# Nanobody variants against a Pseudomonas DUF600 domain-containing protein

Target, a DUF600 domain-containing protein from Pseudomonas: MKEQLEILNSLAALIYEEAPNACEEIVYKAELDLDEGWVESSFSYSKNGVRHSDFLSDSCEVGVSALVSKLNEHMFQHTGGRWRCFVMKFDRDFEVSTDFEY

Starting nanobody, numbered sequentially along the chain: QLQLVESGGGLVQPGGSLRLSCEASGSTSSILLMAWYRQAPGKQRELVAPISGHGKTDYADSVKGRFTISRDNAKNTVYLQMNSLRPEDTAIYYCAAFFVLLDGSVFHWGKGTPVTVSS

Modelled complex:
């Protein structure tokens, strides 16, 4: 389904906009509690060789949590698999990688 | 299919200005960001300036203060205003768009527009 790609690109846009300019790496991680339906987000980046952990802005956190939950449900409906961890990484050349842990 | 068409390149004297345009057509709705790259003879392609859908920009150190990236979302067009051009800016300038797939990212490249800065 093309909706999956739209969700991924919306997530990527929110995380990219949140990070400072000129980061060497940006990492977003979501952990889901399958029984409770919770999403816990973490956000970090490296800049000038230094790693920073930071809080997402309130609006970004609401947006990414909604999109991650939507992606999880969409993938479950189409694959039967329900991942509990999602990682999205950006490098300095705008190469994005995603990883799902079931 | 996504297509990127660059224009505006040419021959210019040092200190001069050029404005490059990159018009995107086709499947544009999933583009994460667009950027200008350049490749000088014998060198690797290097990032000049990216711009996000919400207008976040950045610049290579070598062009800060001289180049400005901008976009017109109504026209699906990204611009690079190049001022105070130097011989070192001579390169083929490429427009790129990228978006995320489930298993990675994909870049679409234009064919490039050559810029020569020479007296």
């Amino acid at each position: 389904m093309k909706e999956q790609l739209e969700i991924l690109n919306s997530l990527a846009a929110l995380i990219y906009e949140e990070a400072p300019n000129a980061c060497e790496e940006i990492v977003y991680k979501a952990e889901l509690d399958l029984d409770e339906g919770w999403v816990e987000s973490s956000f970090s980046y490296s800049k000038n060789g230094v790693r920073h952990s930071d809080f997402l802005s309130d609006s970004c956190e609401v947006g990414v949590s909604a999109l991650v939950s939507k992606l999880n449900e969409h993938m479950f409906q189409h694959t039967g698999g329900r991942w509990r961890c999602f990682v999205m990484k950006f490098d300095r050349d705008f190469e994005v990688s995603t990883d799902f842990e079931y | 299919q996504l297509q990127l068409v660059e224009s505006g390149g040419g021959l210019v004297q040092p200190g001069g200005s050029l404005r490059l345009s990159c018009e995107a057509s086709g499947s544009t709705s999933s583009i994460l960001l667009m950027a200008w790259y350049r490749q000088a003879p014998g060198k690797q392609r290097e990032l000049v300036a990216p711009i996000s859908g919400h207008g976040k920009t950045d610049y290579a150190d070598s062009v800060k203060g001289r180049f400005t990236i901008s976009r017109d979302n109504a026209k699906n067009t990204v611009y690079l205003q190049m001022n105070s051009l130097r011989p070192e800016d001579t390169a083929i300038y490429y427009c790129a768009a990228f978006f995320v797939l489930l298993d990675g990212s994909v870049f679409h490249w234009g064919k490039g527009t050559p810029v020569t800065v020479s007296s």

No binding was measured; all structures and outcomes described here are computational predictions.

## The CDR2 and CDR3 contacts

In the first step, Lys56Arg in CDR2 undermined the predicted interaction. The lysine had hydrogen-bonded to the backbone of target Tyr16 and Ala19, where a helix gives way to a loop, and had rested against target Tyr16, Glu17 and Asn21. Arginine kept the positive charge, yet the variant could not be placed reliably, suggesting that charge alone was insufficient.

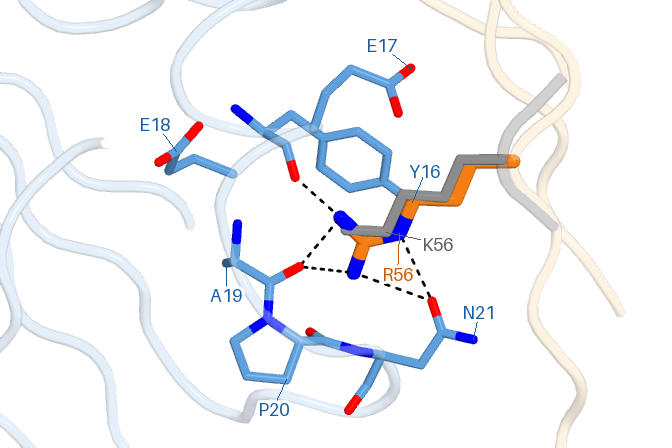
Lys56Arg near target Tyr16, Glu17, Ala19 and Asn21, with the old side chain in gray, the new one in orange and target residues in blue. These views use one predicted model apiece and draw its polar contacts as dashes; some don't hold up in repeat predictions, and the text doesn't count them.

The modelled grip of the Phe99Ala variant on the target loosened sharply. This CDR3 phenylalanine had only grazed target Asn9, so its contacts did not explain why the binding mode became uncertain. The side chain may have helped support the loop itself.

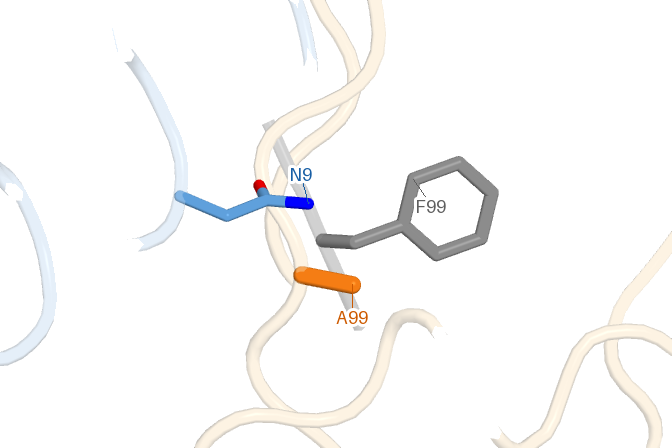
Phe99Ala beside target Asn9.

Introducing Ser105Leu in CDR3 gave much looser predicted binding. The serine had sat against target Val96, in a strand, and hydrogen-bonded to its backbone. Leucine lacks the hydroxyl and needs more room, and either difference could explain why no dependable complex emerged.

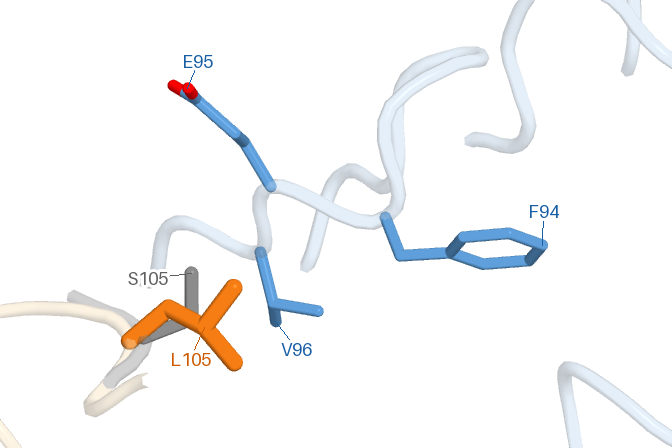
Ser105Leu with target Phe94, Glu95 and Val96.

For the Lys56Asn variant, predicted affinity fell far below that of the working design, still the starting sequence. Asparagine is neutral and shorter than lysine, and probably could not reach the backbone of target Tyr16 and Ala19. The model did not settle on a position for this nanobody.

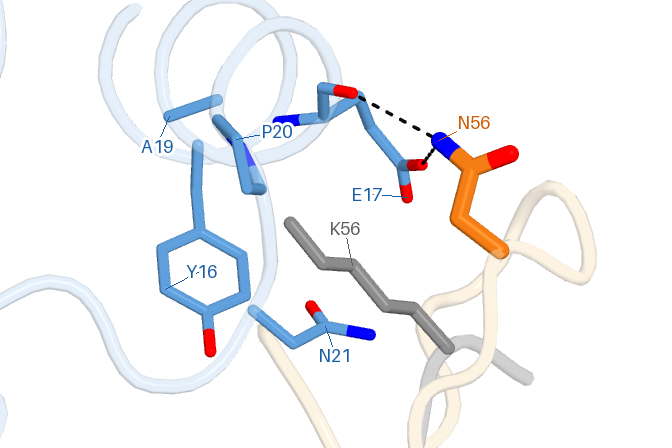
Lys56Asn with target Tyr16, Glu17, Ala19 and Asn21.

The Ser52Asp variant was expected to bind far less strongly. This CDR2 serine had lain against target Tyr16 and hydrogen-bonded to target Glu17. The new contacts were uncertain, but an aspartate would plausibly repel that glutamate, as both carry a negative charge.

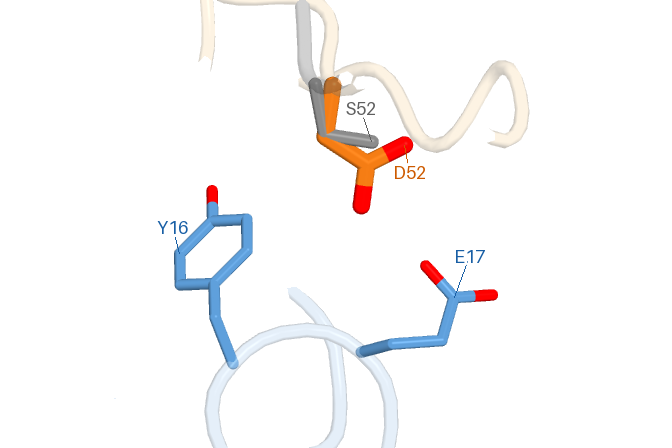
Ser52Asp beside target Tyr16 and Glu17.

Due to Lys56Phe, the computed interaction was severely undermined. A phenyl ring cannot donate the hydrogen bonds that lysine had made to the target backbone. No trustworthy arrangement was found, consistent with a site where hydrophobic bulk could not replace a polar tip.

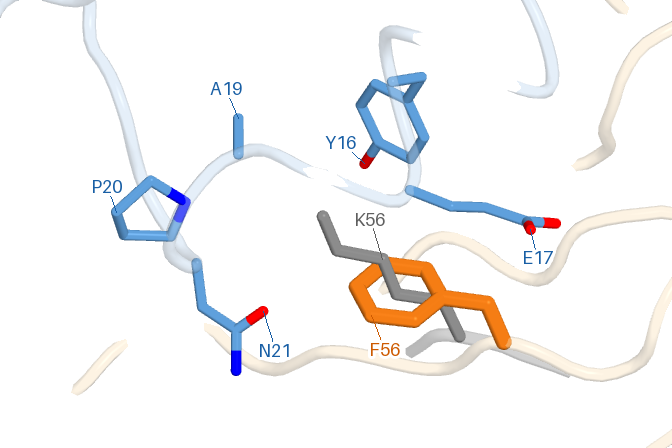
Lys56Phe with target Tyr16, Glu17, Ala19 and Asn21.

The predicted grip of the Pro50Trp variant loosened greatly. The compact proline in CDR2 had been nestled against target Phe94, as had binder Leu33, Leu47, Phe98 and Phe107. Tryptophan was probably too large for this crowded cluster, although the complex was too poorly defined to confirm a clash.

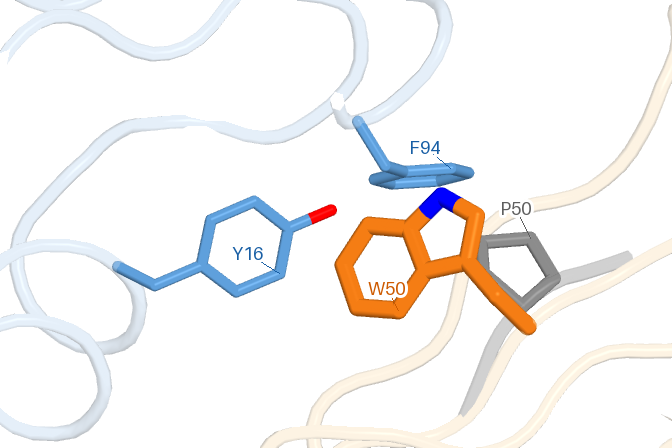
Pro50Trp near target Tyr16 and Phe94.

With Ser52Tyr introduced, the model showed much looser binding. The small serine had fitted against target Tyr16 and Glu17, whereas the variant had no clear placement. Tyrosine retains a hydroxyl but carries it beyond a large ring, probably too far out to preserve the hydrogen bond to the glutamate.

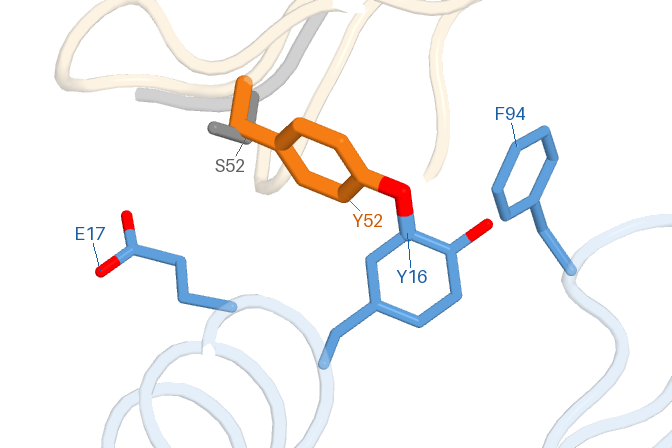
Ser52Tyr with target Tyr16, Glu17 and Phe94.

For the Val100His variant, computed affinity fell relative to the working design. This CDR3 valine had touched both helical Asn9 and strand residue Val96 of the target, and its backbone had hydrogen-bonded to the asparagine. The larger, more polar histidine may have suited that space poorly, but its contacts could not be assigned.

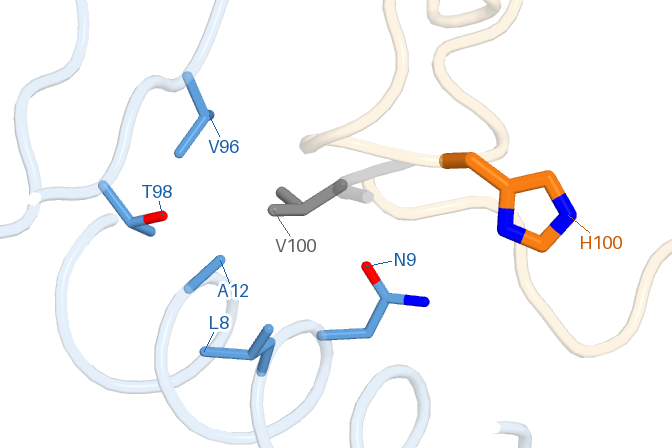
Val100His among target Leu8, Asn9, Ala12, Val96 and Thr98.

The Ser52Asn variant was predicted to bind far less strongly. No reliable geometry replaced the serine's contacts with target Tyr16 and Glu17. Because asparagine is neutral, repulsion could not account for every loss at this position. A tight limit on size would fit aspartate, tyrosine and asparagine alike.

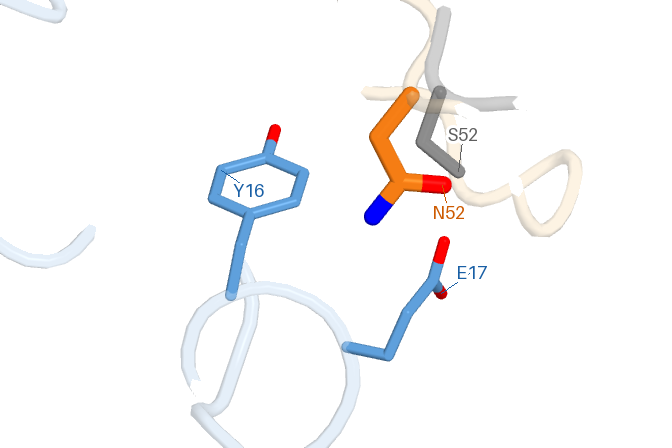
Ser52Asn laid onto the earlier design's pose, with target Tyr16 and Glu17.

## Around target Phe94 and the helix end

Due to Phe98Leu in CDR3, the predicted interaction was reinforced, and the variant became the working design. Leucine lay against target Phe94 as phenylalanine had, while binder Phe107 lost its contact with target Glu95. These contacts did not explain the gain, though a smaller hydrophobic residue may have fitted the cluster more comfortably.

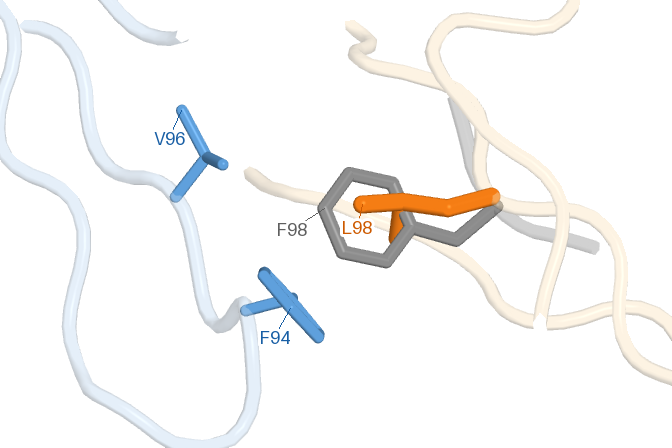
Phe98Leu beside target Phe94 and Val96.

The modelled grip loosened when Lys56Arg was made on the design carrying Leu98. Arginine hydrogen-bonded to the backbone of target Tyr16, Glu17, Ala19 and Pro20, and also to target Asn21, but gave up the lysine's packing against target Tyr16 and Asn21. The wider network may not have repaid the lost packing and the cost of removing water from polar groups. Lysine was retained.

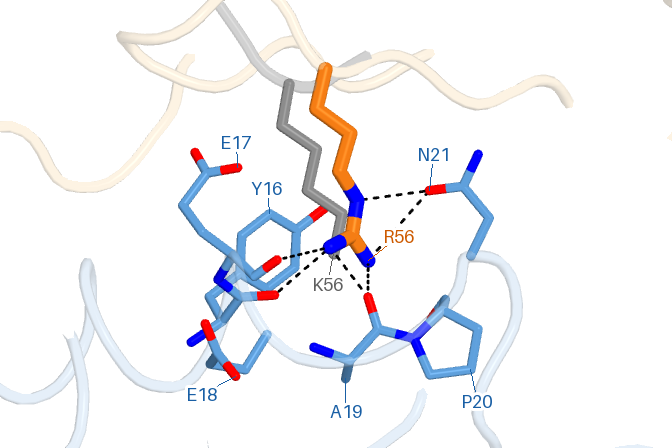
Lys56Arg with target residues Tyr16 through Asn21.

Introducing Leu98Gly led to far looser computed binding. Glycine removed the side chain that had met target Phe94, and the nanobody's position became uncertain. Taken with the phenylalanine and leucine results, this suggested that the site needed hydrophobic filling of moderate size. Added flexibility in CDR3 may also have contributed.

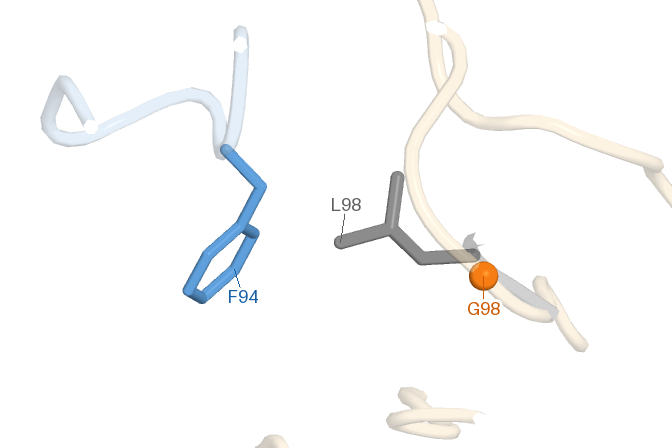
Leu98Gly laid onto the earlier design's pose, with target Phe94.

## CDR1 and CDR3 along the target helix

For the Leu32Phe variant, predicted affinity rose far above that of the working design, and the edit was carried forward with Leu98. The CDR1 leucine had touched only target Ala12 and Ala13. Phenylalanine kept those contacts and also reached target Asn9, Tyr16 and Phe90, probably because the small alanines left room for a ring to extend from helix to strand. Nearby, binder Ser29 gained a hydrogen bond to target Glu6, while binder Ser30 met target Leu5 and hydrogen-bonded through its own backbone to target Asn9.

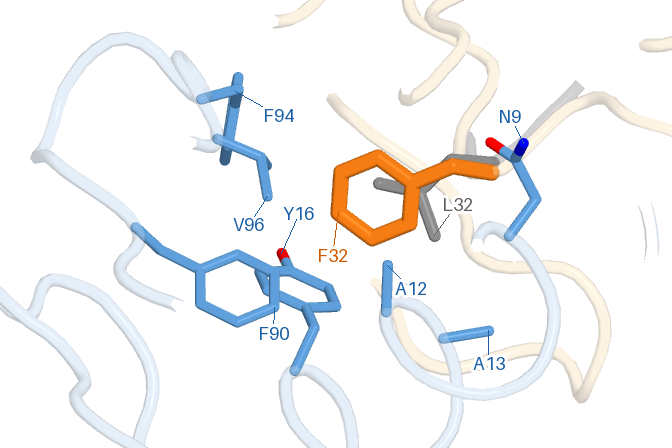
Leu32Phe among target Asn9, Ala12, Ala13, Tyr16 and Phe90.

The Phe99Tyr variant was expected to bind about as strongly as the working design, and was not kept. Tyrosine brushed target Leu5 and Asn9, where phenylalanine had brushed only the latter. The added hydroxyl apparently found no useful partner at this margin of the interface.

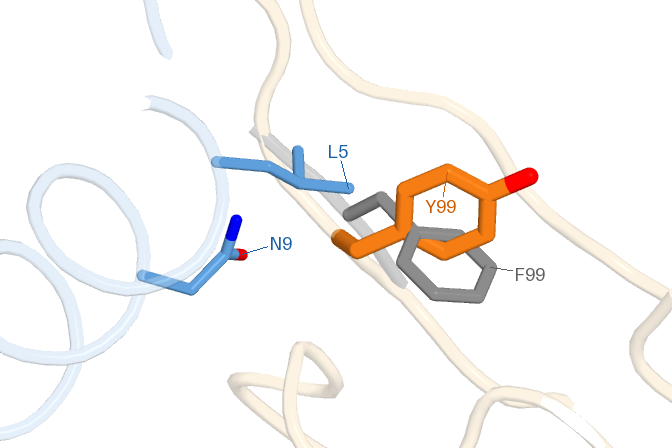
Phe99Tyr near target Leu5 and Asn9.

Due to Leu33Trp in CDR1, the modelled interaction was badly undermined, and leucine stayed in place. Tryptophan still lay against target Tyr16 and Phe94, but binder Ser30, Pro50 and Leu102 lost contact with target Leu5, Phe94 and Gln4, respectively. Such scattered losses suggested that the bulky ring had shifted the way the nanobody sat.

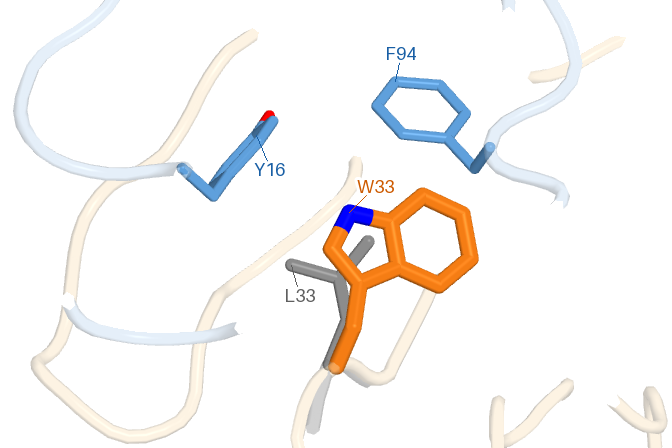
Leu33Trp with target Tyr16 and Phe94.

The predicted grip of the Phe99Val variant tightened, and the edit joined the working design. Like phenylalanine, valine only skimmed target Asn9. Elsewhere, binder Ser29 gained packing against target Glu6, while binder Ser30 and Leu102 parted from target Leu5 and Gln4, respectively. The contacts offered no clear cause. Branched valine may have supported the shape of CDR3 better than either aromatic residue or the small alanine, although alanine had been tried on a different background.

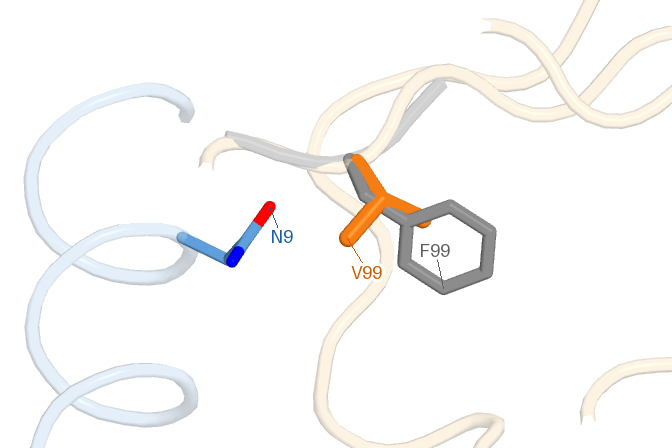
Phe99Val beside target Asn9.

## The interface as a whole

The best design overall was Leu32Phe/Phe98Leu/Phe99Val. It gave a confidently modelled interface and was predicted to bind far more strongly than the starting nanobody.

Its sequence: QLQLVESGGGLVQPGGSLRLSCEASGSTSSIFLMAWYRQAPGKQRELVAPISGHGKTDYADSVKGRFTISRDNAKNTVYLQMNSLRPEDTAIYYCAALVVLLDGSVFHWGKGTPVTVSS

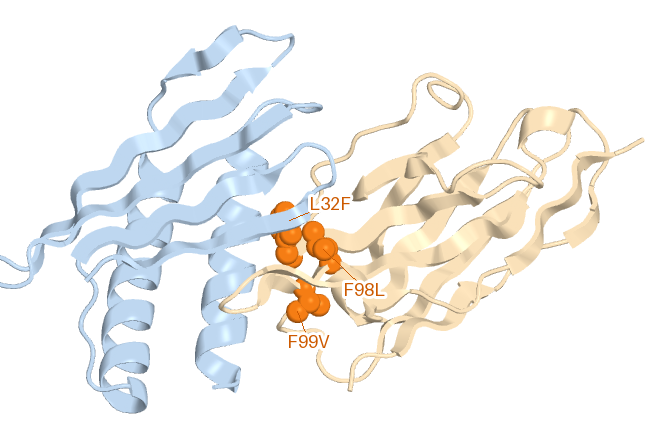
The whole complex, with the target in pale blue, the binder in pale orange and the Leu32Phe/Phe98Leu/Phe99Val side chains as orange spheres.

The predictions favored a hydrophobic centre with closely matched side-chain sizes. An aromatic ring suited binder position 32, over target Ala12 and Ala13. Around target Phe94, the more compact binder residues Leu33, Pro50 and Leu98 were preferred, beside the unvaried framework Leu47. In CDR3, valine was favored at position 100 and at position 99, where its effect seemed indirect. Binder Leu101 and Leu102 extended the nonpolar contact to target Leu5, Leu8, Met75 and Phe100, but were not varied.

At the polar contacts, the predictions favored a small hydroxyl side chain at binder position 52 for target Glu17, another at 105 for the backbone of target Val96, and lysine at 56 for the backbone at the end of the target helix. They argued against tryptophan at binder positions 33 and 50, larger residues at 52, leucine at 105, histidine at 100, every replacement tried for Lys56, and cutting position 98 back to glycine or 99 to alanine.